Redesigning an antibody Fv against an Hpt domain

The target was an Hpt domain-containing protein from Alphaproteobacteria: MNSIRDTFFEECEELLESLVEGLSAMETNAEDMDVVNAVFRAVHSIKGGAGAFGLDRLVNFAHTFETVMDKVRSHELAVDEKLMKLFHRSGDQLSDLVEAERDGRDVNDEVALML

The starting binder was an antibody Fv, numbered sequentially along each chain: VH: DVQLQESGPSLVKPSQTLSLTCSVTGDSIALGSWSWIRKFPGNRLEYMGYVGFDGYAYYNPSLKSRISITRDTSKNQYYLDLNSVTTEDTATYYCANLLAYYWGQGTLVTVSA VL: DIVLTQSPATLSVTPGNSVSLSCRASQSISNKLHWYQQKSHESPRLLIKAASTLQSGIPSRFSGSGSGTDFTLSINSVETEDFGMYFCQQSRSQPRTFGGGTKLEIK

Here is the predicted structure of the unmutated complex.
């Protein structure tokens, strides 16, 4: 039987996959607001769930990412190659934070223990 | 210990709105995403949509203009509204969490004049 | 929409024999394929998640395999409680879709 907490992290994996797909689509379709909205909704959903579980690191990072996405969505920020690289790195960081919160550890702690 | 129970009418007339409630016990619906799935006569299943952690809903495009899935976290319930029904909407309706670990018992809704 | 084709539509088997149920996707869905059992007058029950992960409380005679487009649910030594409908379902792309089902019945 899976706990509701385990269920949240499993849902996050699906949202992160949607985020990766959406970011890839943005590289060639940044003017398509359906694509931009899909990316925004994935980040927004992770933030919402993280808030419900009190995962402050995840909430804070997701909020920052969401804020930048909202500026793209509202046409306050143009999408260029530098922004897309930032978004991909941010997606990777979000994925790492989700895993860290699931495991109850910092990513650095795990690496240090392995070495 | 998470349990889901569908409730609502068993008979709806064509052109009306089908409205169902899923009551959830054993945990807060704010901590998950919650789906509606239906099974037609002839054993065909259709994923209708879900409502997520922040109240965001996803709808199957085949139903998009007719469907609404909402929730009330204070009642620990979520809802299906399906507008403008026809006899083709006759089915057993299930509530389930998004990942399908928990299911309600299902409720048969017949659309008939 | 991703179409899932299950075959055969009906499978008649004598208890004690082993069977395999097929699910084929119209495009690659990686391992995002899940198997459900539904007996008469019951709700669906999740058996296998992510192609091969057996769920808690499901007998070990059930197993799943495959990735990409071709997936198999295997039941080793079918028991009388195993008769009913079996559905595959994908979660790789929206909308989530189900296969048409395989009815497992006593021969």
């Amino acid at each position: 039987m899976n706990s509701i907490r385990d269920t949240f992290f499993e849902e996050c994996e699906e949202l992160l996959e949607s985020l990766v797909e959406g970011l890839s689509a943005m590289e060639t379709n940044a003017e398509d607001m359906d694509v931009v909205n899909a990316v925004f909704r994935a980040v927004h959903s992770i933030k919402g769930g993280a808030g419900a579980f009190g995962l402050d690191r995840l909430v804070n990072f997701a909020h920052t990412f969401e804020t930048v996405m909202d500026k793209v969505r509202s046409h306050e920020l143009a999408v260029d190659e530098k922004l897309m690289k930032l978004f991909h790195r941010s997606g990777d960081q979000l994925s790492d934070l989700v895993e860290a919160e699931r495991d109850g550890r910092d990513v650095n702690d795990e690496v240090a223990l392995m070495l | 210990d998470v349990q889901l129970q569908e409730s609502g009418p068993s008979l709806v007339k064509p052109s009306q709105t089908l409205s169902l409630t899923c009551s959830v016990t054993g945990d807060s619906i704010a901590l998950g995403s919650w789906s509606w799935i239906r099974k037609f006569p002839g054993n065909r299943l259709e994923y209708m949509g879900y409502v997520g952690f922040d109240g965001y809903a996803y709808y199957n495009p085949s139903l998009k203009s007719r469907i609404s899935i909402t929730r009330d976290t204070s009642k620990n319930q979520y809802y299906l509204d399906l507008n403008s029904v026809t006899t083709e909407d006759t089915a057993t309706y299930y509530c389930a969490n998004l990942l399908a670990y928990y299911w309600g018992q299902g409720t048969l809704v017949t659309v008939s004049a | 929409d991703i179409v899932l084709t299950q075959s055969p539509a009906t499978l008649s088997v004598t208890p004690g024999n082993s069977v395999s149920l097929s699910c084929r996707a119209s495009q690659s869905i990686s391992n995002k394929l899940h198997w459900y059992q539904q007996k008469s007058h019951e709700s669906p029950r999740l058996l296998i998640k992510a192609a091969s992960t057996l769920q808690s409380g499901i007998p070990s005679r059930f197993s799943g395999s495959g990735s990409g487009t071709d997936f198999t649910l295997s039941i080793n030594s079918v028991e009388t409680e195993d008769f009913g409908m079996y559905f595959c379902q994908q979660s790789r792309s929206q909308p989530r879709t189900f296969g048409g089902g395989t009815k497992l019945e006593i021969k």

The site was mostly helical, combining a loose N-terminal tip, an acidic strip (E10, E11, E14, E17, E21), a nonpolar patch (I4, F8, A52, F53) and the nearby R41 and H44. The heavy chain covered most of it, while the light chain met the strip's far end. Residues marked heavy or light are the binder's, and the rest are the target's.

All structures and binding effects here were computed, not measured. Each variant was made from, and compared with, the best design so far, called the template.

The predicted effect of heavy L99F on binding was unfavorable. The leucine, in CDR-H3, had rested against T7, E10 and E11. The larger ring could not be placed reliably, so the cause stayed unclear.

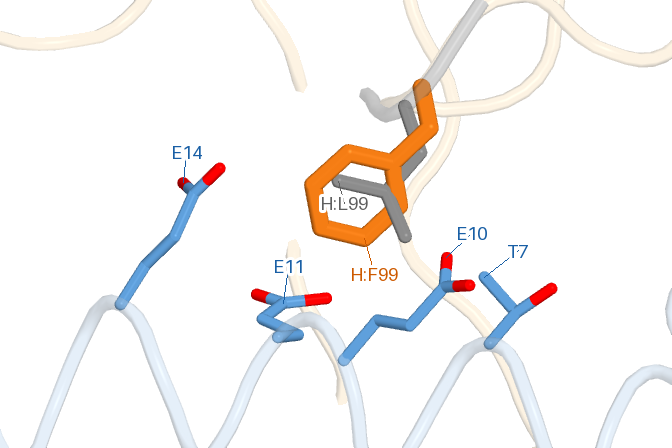
Heavy L99F near T7, E10, E11 and E14, with the old side chain gray, the new one orange and target residues blue. The close-ups each come from a single predicted structure, whose polar contacts are dashed; the text follows the consensus of the predictions, so the two can differ.

Predicted affinity after heavy L99R stood far below the template's, and the pose was uncertain. A positive charge looks natural beside glutamates, but this position may need nonpolar packing against their carbon stems instead.

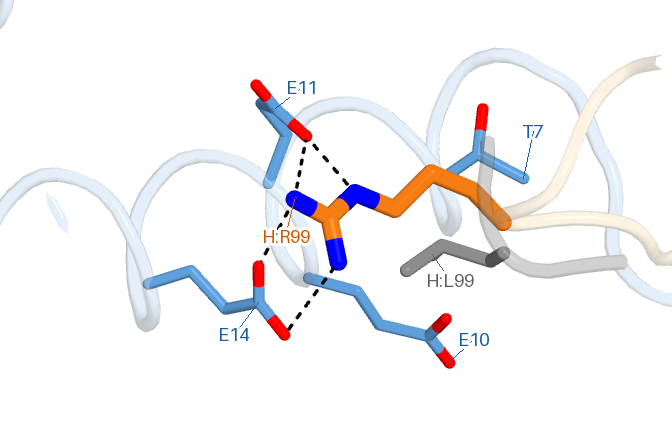
Heavy L99R near T7, E10, E11 and E14.

Relative to the template, light S91E was predicted to bind far worse. The CDR-L3 serine had only grazed E14. No dependable pose emerged, though a carboxylate there would plausibly be repelled by the acidic strip.

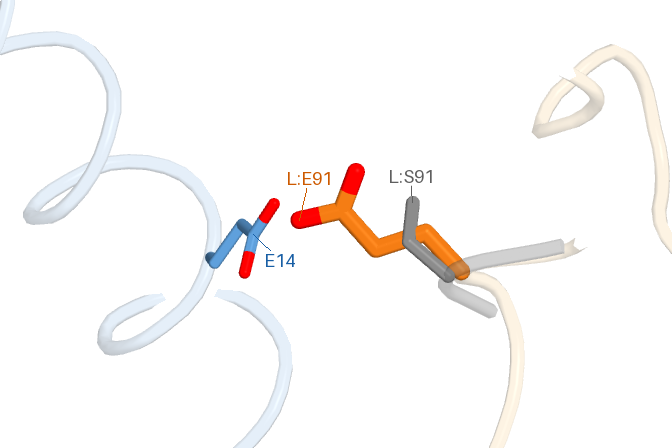
Light S91E near E14, with the variant laid onto the earlier design's pose.

Modelled binding after heavy Y102W deteriorated. This CDR-H3 tyrosine had hydrogen-bonded to the backbone of N2. Tryptophan lacks its hydroxyl, but the model was too uncertain to show what took the bond's place.

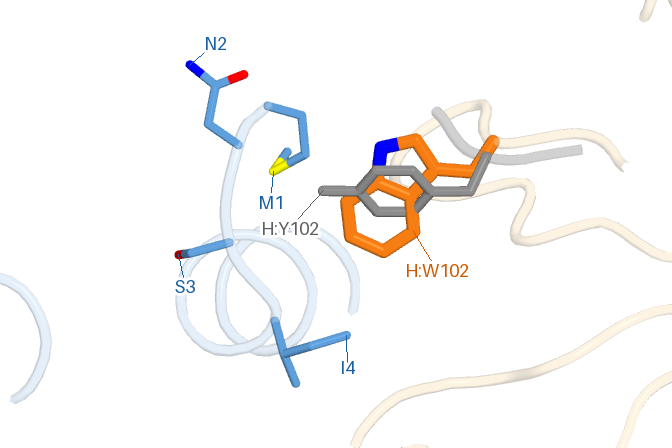
Heavy Y102W near M1, N2, S3 and I4.

The variant carrying light K32N badly underperformed the template in predicted binding and had no trustworthy pose. The CDR-L1 lysine had formed a salt bridge with E17, which a short, neutral asparagine could not reproduce.

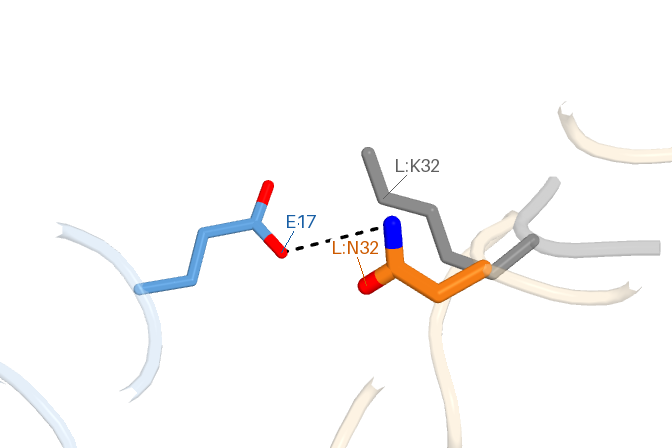
Light K32N near E17.

The computed effect of light R96N was unfavorable. It removed the CDR-L3 arginine that paired with E14, leaving less positive charge facing the strip. With the new pose unresolved, the lost bridge could not be blamed with certainty.

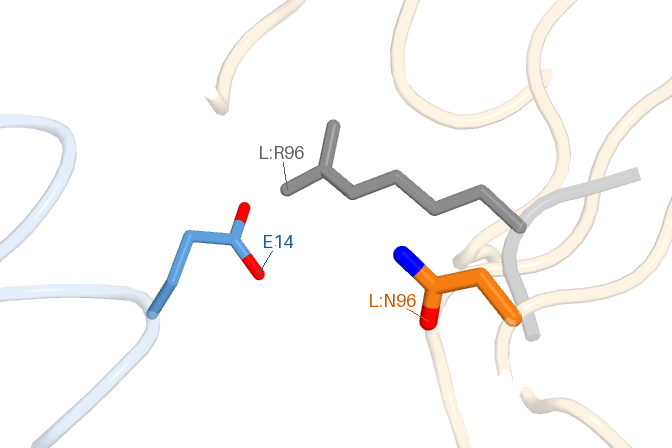
Light R96N near E14.

Predicted affinity after heavy F53L stood above the template's. In CDR-H2, leucine kept the ring's contacts with F8, E11 and G49 and added S45, while heavy W34 came against I4. A smaller, branched side chain may have sat more snugly on the helical surface. This variant became the template.

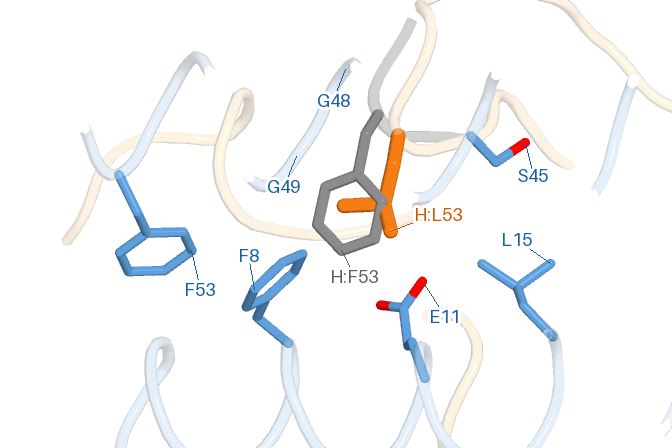
Heavy F53L among the target's F8, E11, L15, S45, G48, G49 and F53.

Relative to that template, heavy L31A probably bound better, by prediction. The CDR-H1 leucine had touched the target's I4, A52 and F53, and alanine kept only the last. However, heavy D27 gained a hydrogen bond to the I4 backbone, and light K49 replaced light R96 as the partner of E14. Trimming the side chain perhaps let the loop settle closer. The replacement was carried forward.

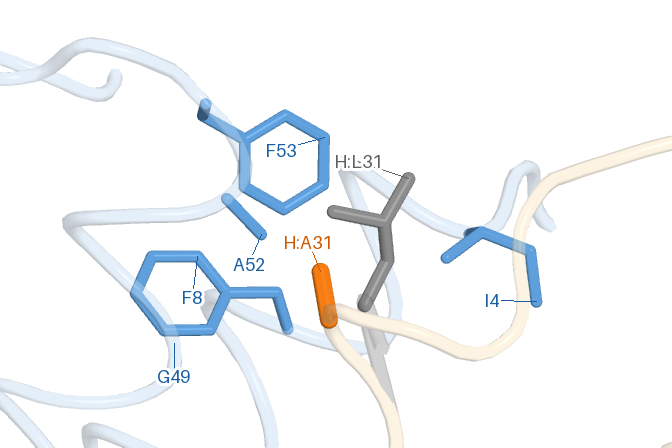
Heavy L31A near the target's I4, F8, G49, A52 and F53.

Modelled binding after heavy L99F, now on the updated template, deteriorated. The ring kept T7, E10 and E11 and reached E14, and heavy L98 and Y101 gained contacts. Yet the backbone hydrogen bonds linking heavy D27 to I4 and heavy S33 to E11 disappeared, as did the light K49 bridge to E14. The extra packing apparently did not repay those losses.

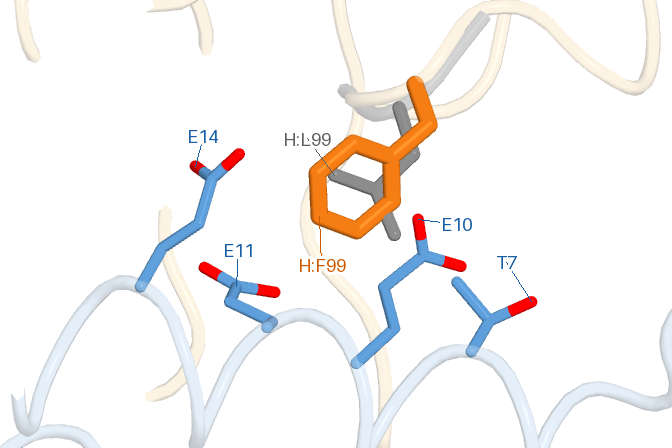
Heavy L99F near T7, E10, E11 and E14.

The variant carrying heavy A31N fell far short of the template in predicted binding. Asparagine touched I4 as well as the target's F53, and light R96 regained E14, but heavy V2, D27 and W34 all lost interactions with I4. A larger, polar group in this nonpolar patch seemed to displace its neighbors.

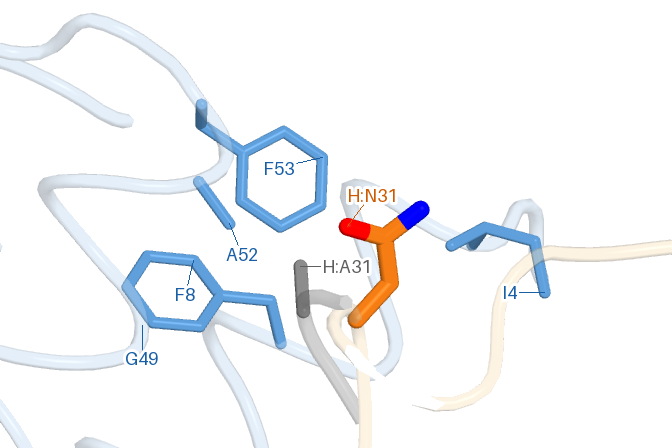
Heavy A31N near the target's I4, F8, G49, A52 and F53.

The predicted effect of heavy L99F+Y102W was favorable. The phenylalanine again extended to E14. The tryptophan traded tyrosine's M1 contact and N2 hydrogen bond for broad packing across N2, S3, I4 and T7. Heavy L98 and Y101 gained packing too, although the heavy S33 backbone bond to E11 and the light K49 bridge to E14 were lost.

Each replacement had hurt alone, so the rings may have worked together, although heavy Y102W had been tried alone only on the starting design. Both entered the template.

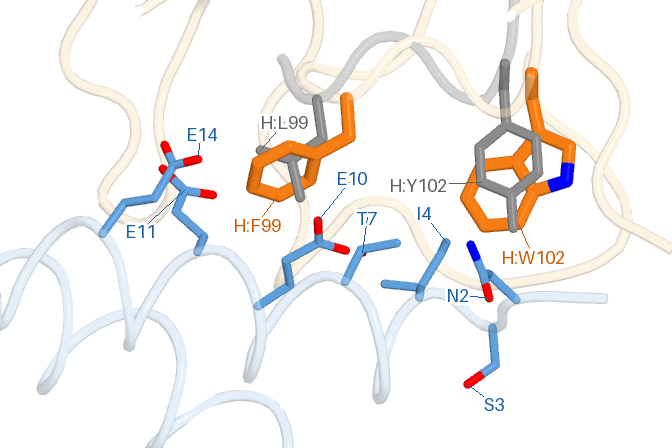
Heavy L99F+Y102W near N2, S3, I4, T7, E10, E11 and E14.

Predicted affinity after heavy D27S stood level with the template's. Serine in CDR-H1 lay against I4 as aspartate had, suggesting that the charge was dispensable. Heavy D54 lost its hydrogen bond to H44 and heavy W102 lost T7, at no evident cost. The template was kept.

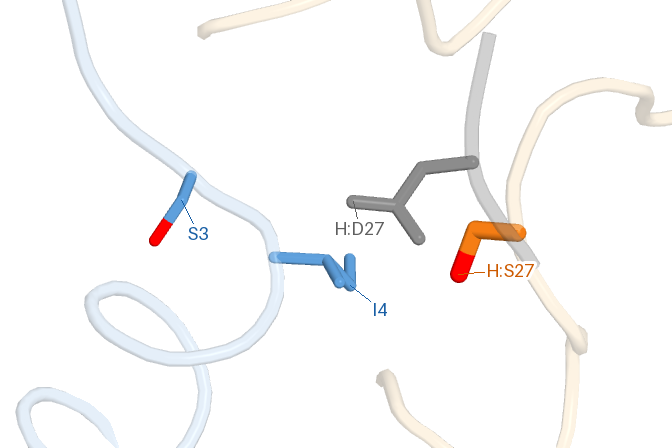
Heavy D27S near S3 and I4.

Relative to the template, light S56A was expected to bind about the same. The CDR-L2 serine had merely brushed M1, and alanine made no lasting contact, so this edge position seemed to contribute little. It was not adopted.

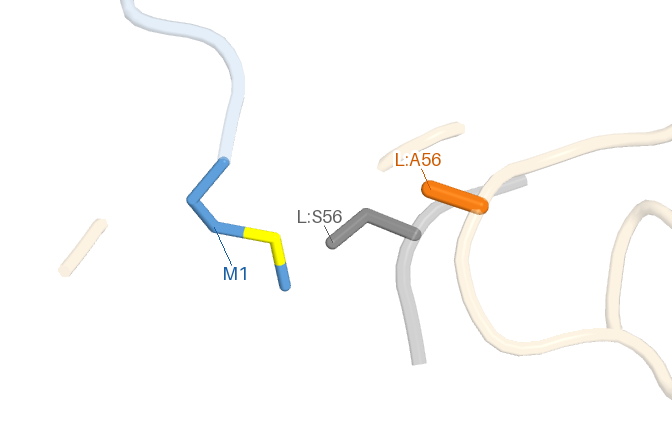
Light S56A near M1.

Modelled binding after heavy D27M+F99D deteriorated sharply, leaving no reliable pose. Methionine replaced a neighbor of I4, while aspartate put a negative charge where the ring had covered T7, E10, E11 and E14. Repulsion was a likely cause, but neither replacement was tested separately.

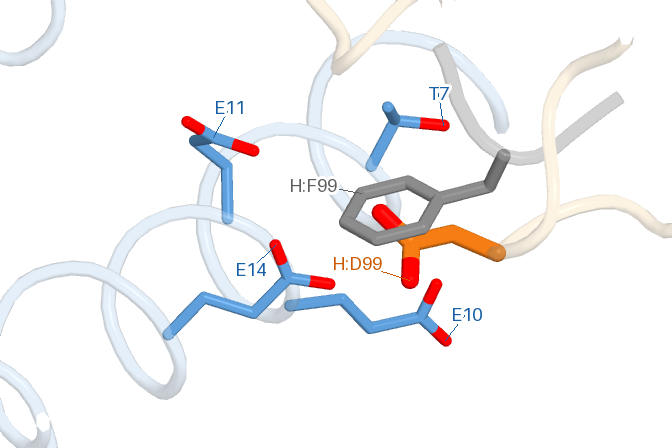
Heavy F99D near T7, E10, E11 and E14.

The variant carrying heavy Y56D roughly matched the template in predicted binding. The CDR-H2 tyrosine had leaned on R41, whereas aspartate formed no stable contact despite its complementary charge. Light K49 picked up E14, which may have compensated. The template stayed unchanged.

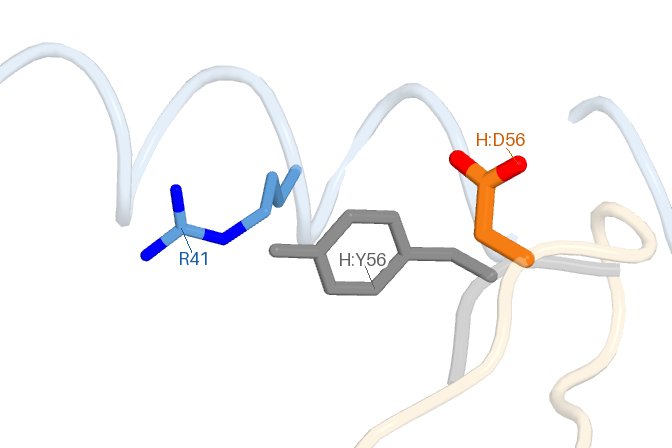
Heavy Y56D near R41.

The computed effect of heavy S28N + light R96M was about neutral. In CDR-H1, serine had skimmed I4, and asparagine skimmed both I4 and A52. Methionine gave up the E14 bridge, while heavy D54 lost its bond to H44 and heavy Y56 left R41. The bridge thus looked dispensable here, though the contacts did not explain why this pair fared better than light R96N had. Neither replacement was kept.

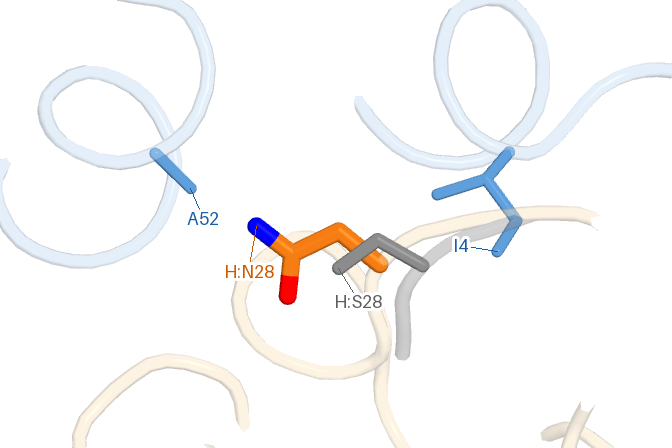
Heavy S28N near I4 and A52.

Predicted affinity after heavy Y56F+W102Y stood far below the template's. Phenylalanine exchanged packing on R41 for a hydrogen bond through its backbone. Tyrosine recovered the N2 bond and touched N2 and I4, but not S3 or T7. Light K49 gained packing on E10, while heavy Y101 lost T7 and heavy D54 lost its H44 bond. The result fitted the idea that heavy F99 needed the tryptophan, although heavy Y56F could have shared the blame.

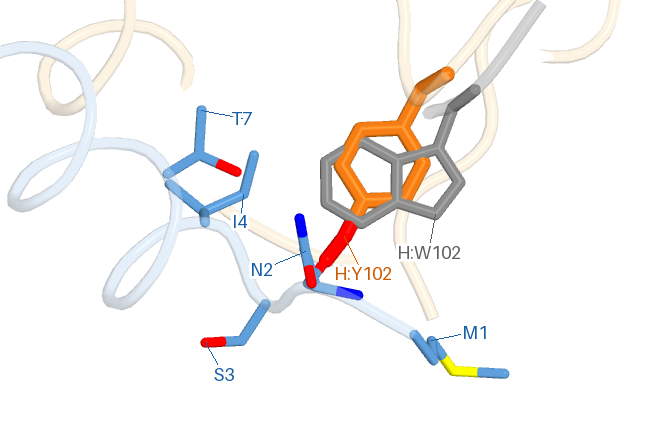
Heavy W102Y near M1, N2, S3, I4 and T7.

Relative to the template, heavy W102S was predicted to bind worse. Serine held none of the tryptophan's contacts from N2 to T7, heavy Y101 also let go of T7, and the H44 bond broke. New packing of heavy A31 on I4 and heavy D54 on S45 apparently could not replace the broad ring.

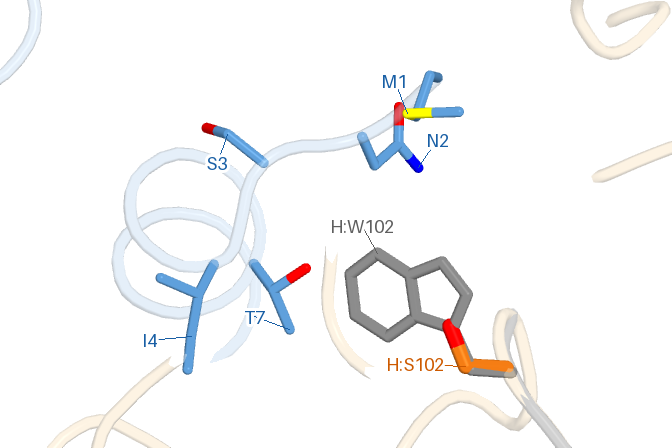
Heavy W102S near M1, N2, S3, I4 and T7.

The best design overall carried heavy L31A+F53L+L99F+Y102W and the original light chain. It was predicted to bind far better than the starting design, with moderate confidence in the modelled interface.

Its sequence was: VH: DVQLQESGPSLVKPSQTLSLTCSVTGDSIAAGSWSWIRKFPGNRLEYMGYVGLDGYAYYNPSLKSRISITRDTSKNQYYLDLNSVTTEDTATYYCANLFAYWWGQGTLVTVSA VL: DIVLTQSPATLSVTPGNSVSLSCRASQSISNKLHWYQQKSHESPRLLIKAASTLQSGIPSRFSGSGSGTDFTLSINSVETEDFGMYFCQQSRSQPRTFGGGTKLEIK

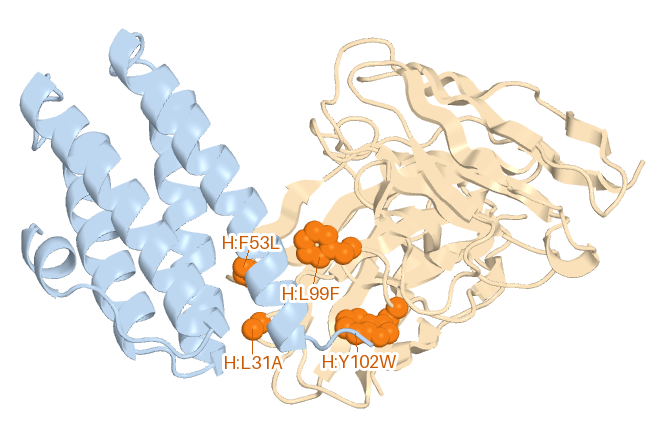
The final complex, with the target pale blue, the binder pale orange and side chains that differ from the start as orange spheres.

For this target, the predictions favor compact nonpolar residues at the nonpolar patch: alanine at heavy 31, leaving room for heavy V2, D27 and W34 around I4, and leucine at heavy 53, against F8 and G49. They favor phenylalanine at heavy 99 together with tryptophan at heavy 102, covering the stretch from N2 to E14. Along the acidic strip they favor positive charge, most clearly light K32 opposite E17. The best model also paired light K49 with E10, light R92 with E21 and light R96 with E14, and hydrogen-bonded heavy S33 to E11 and heavy Y101 to E10.

Heavy 27, heavy 56 and light 56 each tolerated a replacement. The predictions argue against charge at heavy 99, acid at light 91, asparagine at heavy 31, light 32 or light 96, a small side chain at heavy 102, and introducing either CDR-H3 ring without the other.